The target was a bacterial Trm112 family protein.

Target sequence: MFDYKLLDILCCPETRGRLAVADDALLSLLNKAIAAGTLKNAAGEKISEPLTEALVNEAGSRAYVVRDGIPVLLSDEAVLLPLEG

Starting minibinder sequence: MLRRILRRMRRMSRRLKRELKRELRRRGKDFKVDVLAWIIKEGNEWVVGVAIRFPNKKRDVIIPLTMAIKSPKEVEKFGEIARREGLREIKKLQ

Predicted structure:
């Protein structure tokens, strides 16, 4: 279980708003797009590694990947939501 | 650049947790330690961060630290700063 106390220290680099742990539904959606080879970050770069954790901003407009337990809070690395085909 | 920072941050955070856990045991402090690390980019500037958490059954002390860096090598300097701050806090616990 991710510790929400530690989330209070982090903010969305775009909006400065709060972050939450991506739920199972969102994570599954992202991983389906990764498996299909269609998931790209805001810079247009393909995301190829499956995700075990991700963070989402309050607006639900951006997801940030977590790699090896380290949140990567970079606007260019974010996944824009909702996903478009 | 991002991959090198991530690798160094993972190594640094694991070492930091080990060292602080060892110091808590050595001083007989009834606390655990956890370390959360993150990477953020503000404008053109890379910023690395850790939160050092010392929980026990009564208290939960959290120390957040950040540092702007220009190269992955500076993660080591950040780790030394975080270690010093963590050790300083351990002396105050109880």
């Amino acid at each position: 279980m991710f510790d929400y106390k530690l989330l209070d220290i982090l903010c969305c680099p775009e909006t400065r708003g709060r972050l939450a742990v991506a739920d199972d539904a969102l994570l599954s959606l992202l991983n389906k797009a990764i498996a299909a080879g269609t998931l790209k970050n805001a810079a247009g770069e393909k995301i190829s590694e499956p995700l075990t954790e991700a963070l989402v901003n309050e607006a639900g407009s951006r997801a940030y990947v977590v790699r090896d337990g380290i949140p990567v809070l970079l606007s260019d690395e974010a996944v824009l939501l909702p996903l478009e085909g | 650049m991002l991959r090198r920072i991530l690798r160094r941050m993972r190594r640094m955070s694991r070492r930091l947790k080990r060292e602080l856990k060892r110091e808590l045991r050595r001083r007989g402090k009834d606390f655990k330690v956890d370390v959360l690390a993150w990477i953020i980019k503000e404008g053109n500037e890379w910023v690395v961060g850790v939160a050092i958490r010392f929980p026990n059954k009564k208290r939960d002390v959290i120390i957040p630290l950040t540092m702007a860096i220009k190269s992955p090598k500076e993660v080591e300097k950040f780790g030394e700063i975080a270690r010093r701050e963590g050790l300083r806090e351990i002396k105050k616990l109880q």

Nothing was assayed, and all structures and effects on binding were computed predictions.

The first trial introduced Asp34Ser into the binder and greatly strengthened the predicted interaction. Asp34, on the first strand, had made no stable contact, whereas serine lay against target Asp3 and hydrogen-bonded to it. Removing a negative charge beside this acidic residue probably relieved repulsion. The variant became the reference, the best design so far and the basis for subsequent mutations.

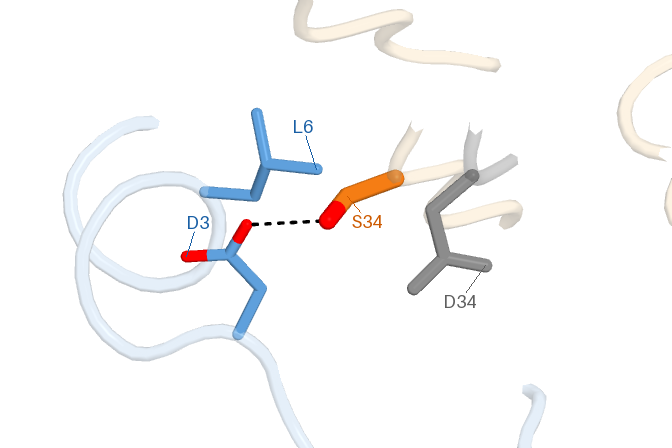
Asp34Ser beside target Asp3 and Leu6, with the old side chain in gray, the new one in orange and target residues in blue. In every panel, a dashed line is a polar contact in that particular model; the discussion ignores those that don't recur across predictions.

When Arg10Ser was modeled, the complex was stabilized. Arg10, on the binder's first helix, had formed a salt bridge with target Asp68, while serine only grazed target Asp68 and Ile70. The contacts did not explain why giving up this pairing helped. Arg10Ser was carried into the reference.

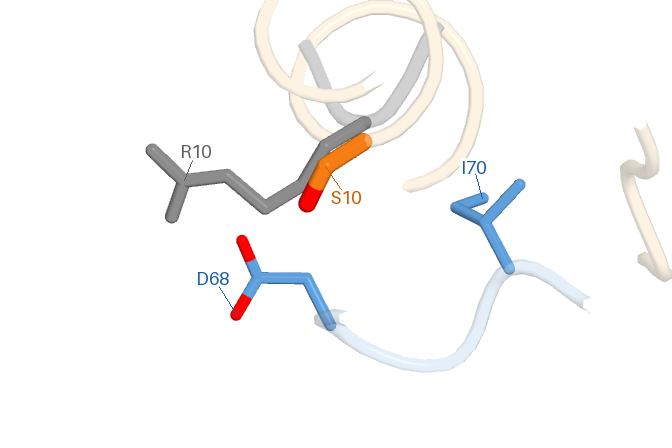
Arg10Ser beside target Asp68 and Ile70.

With Lys41Arg, the binder was predicted to engage the target much as before. Both basic side chains at this first-strand position only brushed target Leu73 and Leu74, so the exchange altered little at the interface. It was not retained.

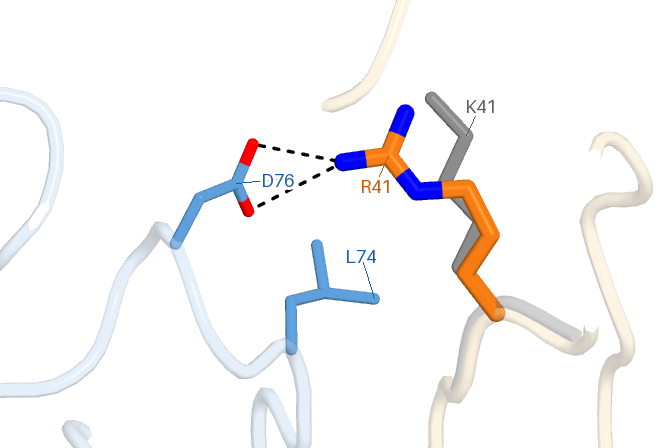
Lys41Arg with target Leu74 and Asp76.

For Leu36Gln, predicted affinity was far lower than that of the reference. Binder Leu36 had projected from the first strand into a hydrophobic patch formed by target Phe2, Leu6, Leu7, Leu10 and Pro71. Of these, glutamine contacted only Leu6, suggesting that its polar amide was poorly suited to the patch. Leucine was kept.

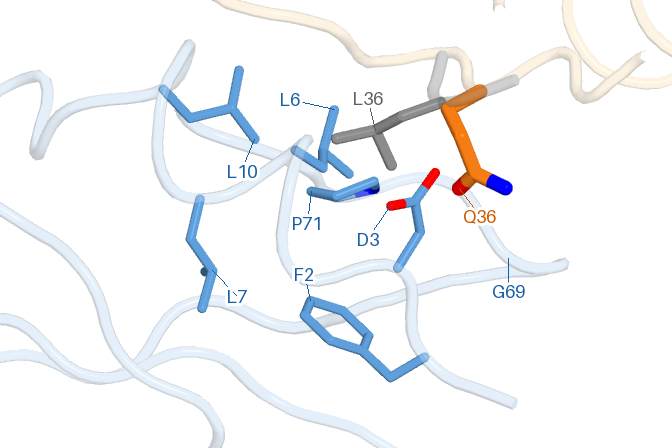
Leu36Gln among target residues including Phe2, Leu6, Leu7, Leu10 and Pro71.

The modeled binding of the Ser34His variant paralleled that of the reference, which kept serine. Histidine still rested against target Asp3 but made no hydrogen bond to it. The earlier gain at this position therefore seemed to owe more to removing aspartate than to the serine hydroxyl.

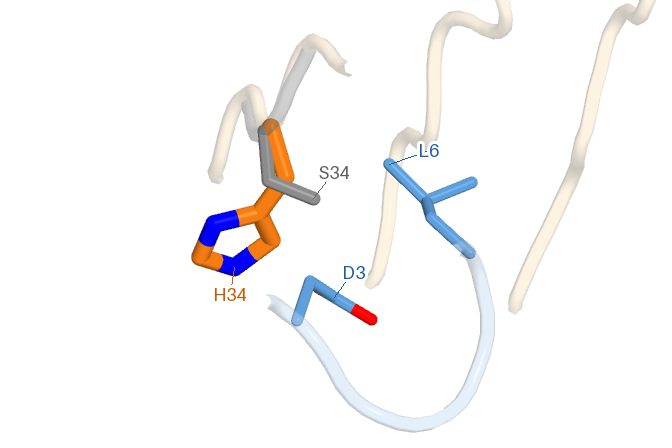
Ser34His beside target Asp3 and Leu6.

Leu36Asp severely weakened the predicted interaction and was discarded. The binder could no longer be placed reliably on the target, so no new contacts could be assigned. As with glutamine, the likely cause was a polar group facing a hydrophobic patch, here with the added cost of burying a charge.

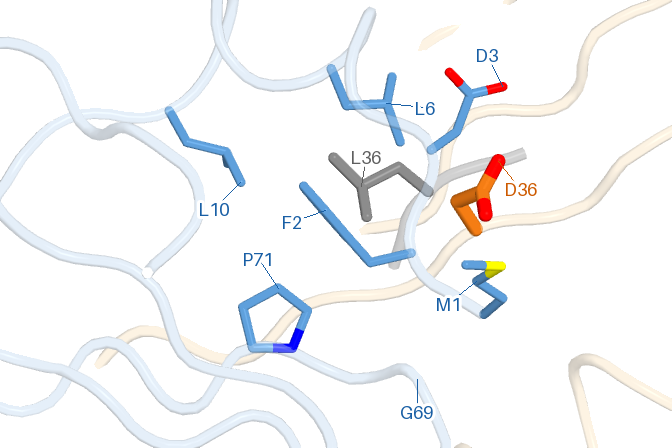
Leu36Asp with target residues including Phe2, Asp3, Leu6, Leu10 and Pro71.

When Val35Ala was modeled, the stability of the complex was essentially unaffected. Valine and alanine at this first-strand position both made only glancing contact with target Leu6. Packing of binder Leu2 against target Val72 and of binder Trp38 against target Ile9 lapsed without evident cost. The reference was unchanged.

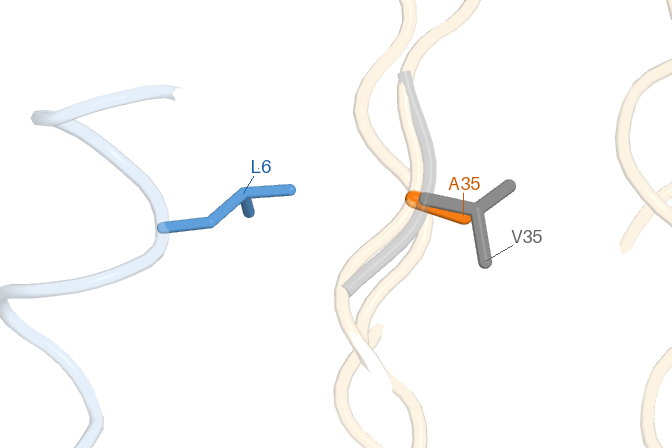
Val35Ala beside target Leu6.

Carrying Ser10Arg/Leu36Phe/Ala37Ile/Ile40Thr, the binder was expected to bind far less readily. Arg10 regained its salt bridge with target Asp68, Ile37 met target Ile70, and Thr40 hydrogen-bonded to the backbone of target Leu73. However, Phe36 lacked leucine's contact with target Leu7, and the binder's first helix lost its packing against target Val72 and Glu77. The decline could not be assigned to any one mutation, and the set was rejected.

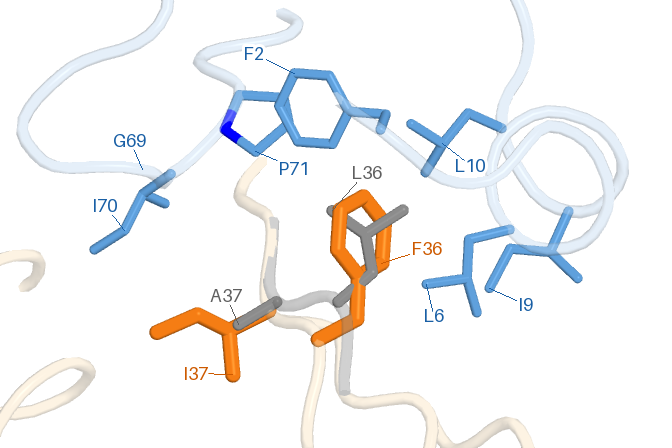
Leu36Phe/Ala37Ile with target residues including Phe2, Leu6, Leu10, Ile70 and Pro71.

The computed affinity of the Val35Met variant was similar to that of the reference, and valine was kept. Despite its length, methionine also only skimmed target Leu6. Together with the alanine result, this suggested that the side chain at binder position 35 contributed little.

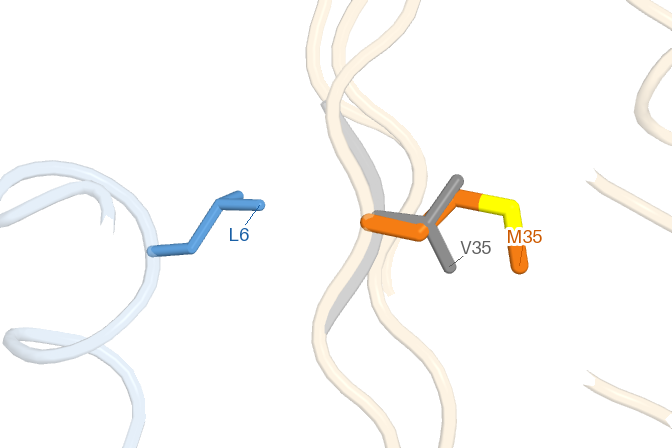
Val35Met beside target Leu6.

In predicted binding, the Ile39Ala variant fell far short of the reference. Binder Ile39 had paired the first strand with the target through main-chain hydrogen bonds to Pro71 and Leu73, while its side chain lay against target Ile70. Alanine preserved the hydrogen bonds but lost the packing, implying that backbone pairing needed the support of a larger hydrophobic side chain. Isoleucine was retained.

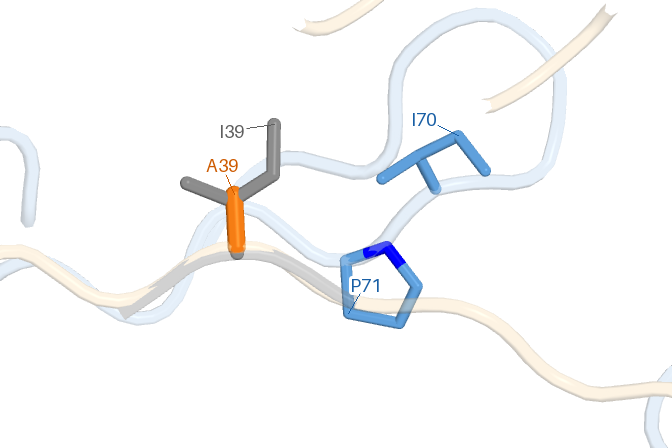
Ile39Ala beside target Ile70 and Pro71.

The combination Lys29Leu/Ile40Thr/Lys41Arg/Trp46Leu strengthened the predicted interaction and became the reference. Thr40 kept isoleucine's contact with target Leu73 and added a hydrogen bond to its backbone. Leu46, on the second strand, met target Leu74 as tryptophan had, while binder Arg41 stayed marginal and loop residue 29 still made no stable contact. Elsewhere, binder Ser10 gained a hydrogen bond to the backbone of target Asp68, and binder Asp60 lost its salt bridge with target Lys5. Thr40 was a plausible contributor, but it was never tested alone and had also appeared in the rejected combination.

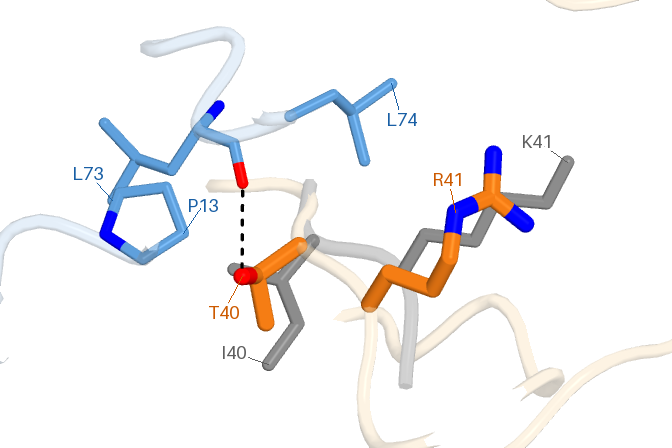
Ile40Thr/Lys41Arg with target Pro13, Leu73 and Leu74.

Modeling Ala37Val left the complex about as stable as the new reference. Valine, on the first strand, settled against target Ile70, which alanine had scarcely reached. The loss of the binder's Ser10 hydrogen bond and of its Trp38 contact with target Leu73 may have offset this. Alanine was kept.

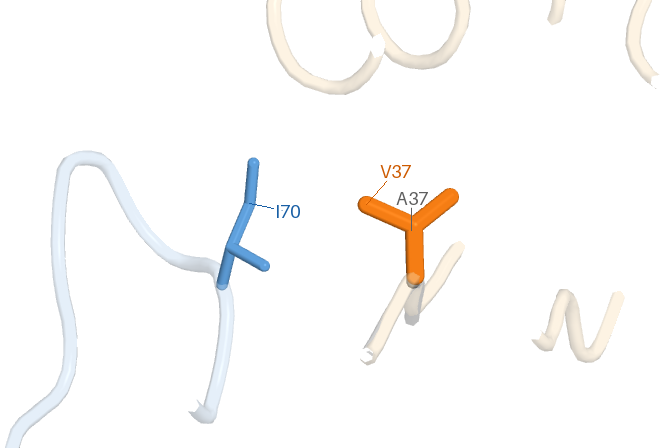
Ala37Val beside target Ile70.

With Ser10Trp, the binder was predicted to bind about as readily as before. Tryptophan replaced the hydrogen bond to the backbone of target Asp68 with packing against that residue. The site apparently had room for a large ring without rewarding it, and the mutation was not adopted.

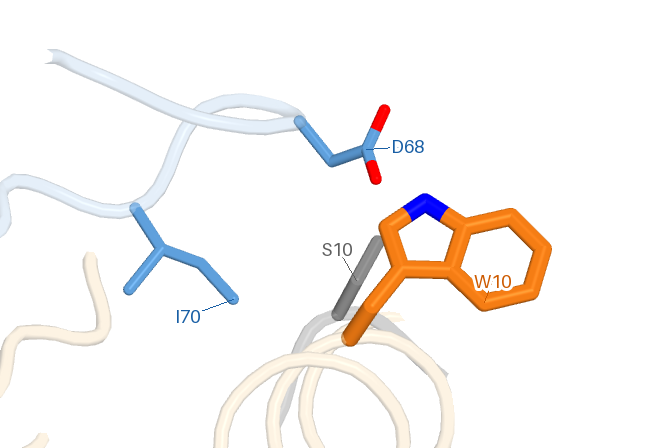
Ser10Trp beside target Asp68 and Ile70.

For Leu6Tyr, on the binder's first helix, predicted affinity was close to that of the reference. Leucine had contacted target Arg67, Ile70 and Val72, and tyrosine held on to Arg67 and Ile70 while exchanging Val72 for Asp68. The trade appeared roughly even, so leucine remained.

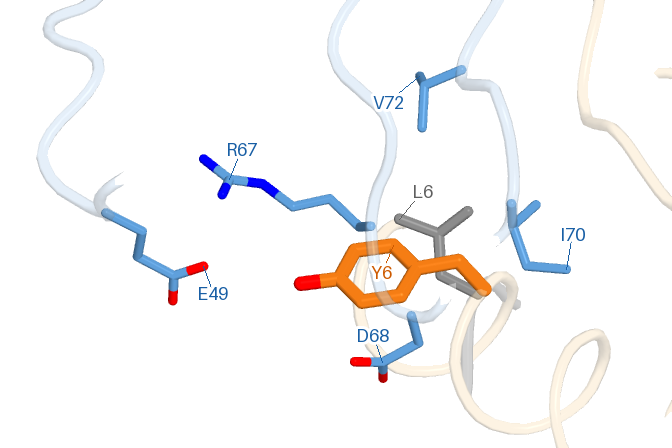
Binder Leu6Tyr with target Glu49, Arg67, Asp68, Ile70 and Val72.

The Leu6Trp variant underperformed the reference in modeled binding and was dropped. Tryptophan retained target Arg67 but lost both Ile70 and Val72. Because tyrosine had kept the Ile70 contact and been tolerated, the bulkier indole probably fitted this hydrophobic surface less well.

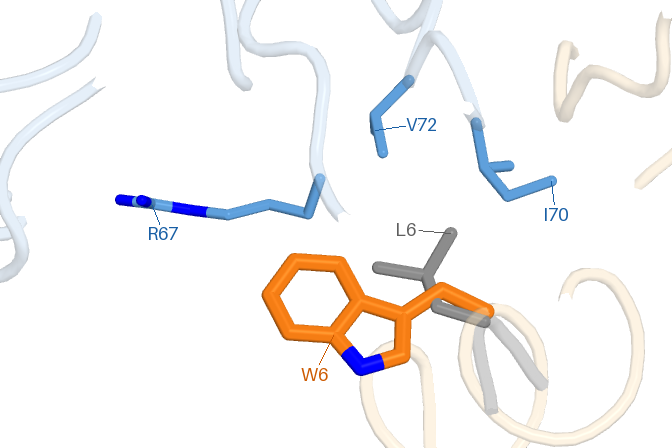
Binder Leu6Trp with target Arg67, Ile70 and Val72.

Ser10Tyr left the predicted strength of the interaction largely unaltered, and serine stayed. Like tryptophan, tyrosine leaned on target Asp68 in place of the hydrogen bond. Tolerance of both rings suggested that arginine's disadvantage here had come from something other than size, perhaps its charge or flexibility.

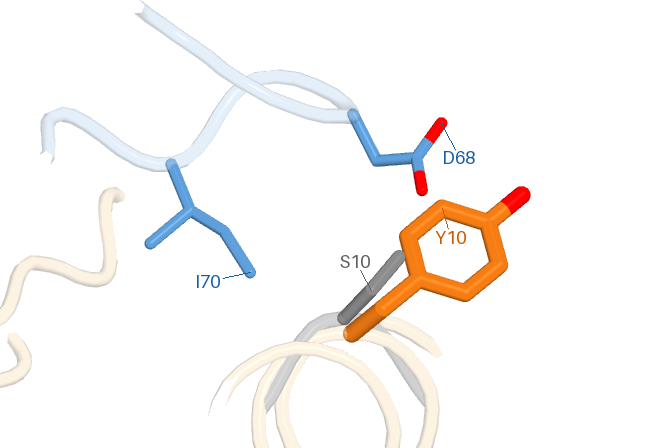
Ser10Tyr beside target Asp68 and Ile70.

When Arg3Phe/Leu36Val/Trp38Phe/Ile39Val was modeled, the complex was destabilized. On the binder's first helix, Arg3 had only grazed target Glu49, and phenylalanine found no stable partner. Val36 lost target Leu7 and Leu10, and Phe38 lost target Ile9. Val39 kept the backbone pairing but contacted target Leu74 instead of Val72, the partner of isoleucine in this reference. Shrinking these strand residues together may have thinned the hydrophobic interface, although their effects could not be separated. None of the mutations was kept.

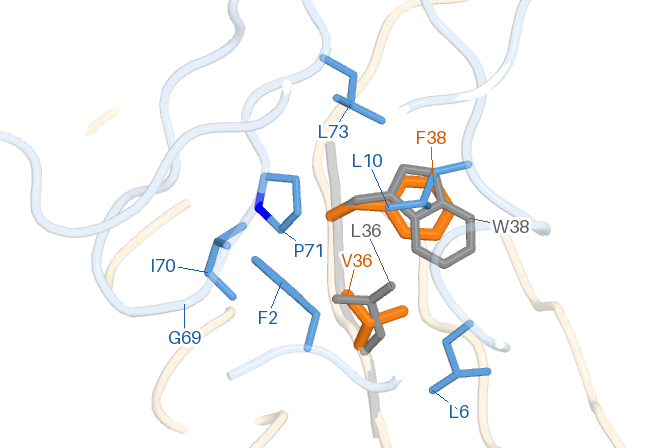
Leu36Val/Trp38Phe with target residues including Phe2, Leu6, Leu10, Pro71 and Leu73.

With Asp60Met, on the third strand, the binder was expected to bind far less readily. Aspartate had made only slight contact with target Lys5, and methionine had no consistent partner. The binder nevertheless shifted on the target, losing the hydrogen bonds from its Ser10 and Ser34 and the packing of its Met9 against target Ile70. The local contacts did not account for this movement. The mutation was rejected.

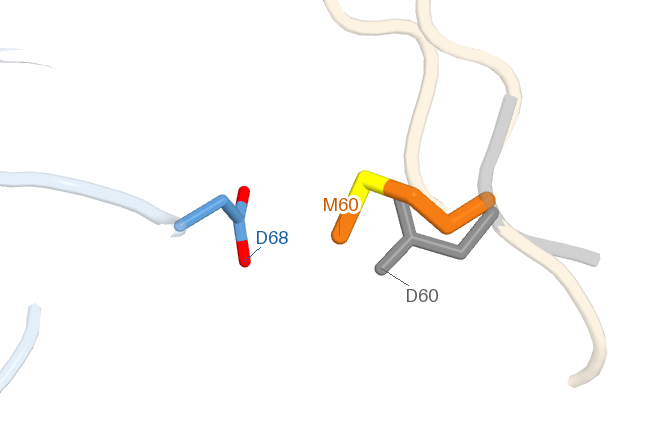
Asp60Met with target Asp68, the previous binder being superimposed on the new pose.

The best design overall carried Arg10Ser/Lys29Leu/Asp34Ser/Ile40Thr/Lys41Arg/Trp46Leu. It was predicted to bind far better than the starting minibinder, and its interface was modeled with confidence.

Final sequence: MLRRILRRMSRMSRRLKRELKRELRRRGLDFKVSVLAWITREGNELVVGVAIRFPNKKRDVIIPLTMAIKSPKEVEKFGEIARREGLREIKKLQ

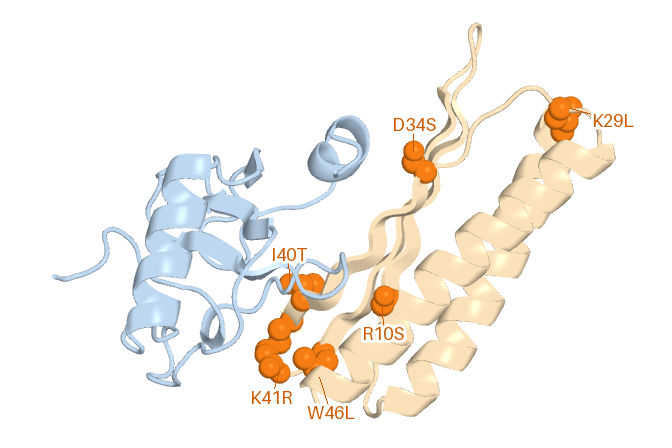
The whole final complex, with the target in pale blue, the binder in pale orange and side chains that differ from the start as orange spheres.

Taken together, the predictions favored a binder whose first strand paired with the backbone of target Pro71 and Leu73 and presented substantial hydrophobic side chains. Binder Leu36 covered the patch around target Phe2, Leu6, Leu7 and Leu10, binder Trp38 extended that cover to target Ile9 and Leu73, and binder Ile39 supported the pairing. Serine or histidine was preferred at position 34, opposite target Asp3, and leucine or tyrosine at position 6, against target Ile70. Position 10 accepted serine or an aromatic residue, while Thr40 and Leu46 were favored only as part of a combination. Positions 35, 37 and 41 tolerated the single substitutions tried. The predictions disfavored polar or charged residues at binder position 36, alanine at 39, aspartate at 34, arginine at 10, tryptophan at 6 and methionine in place of Asp60.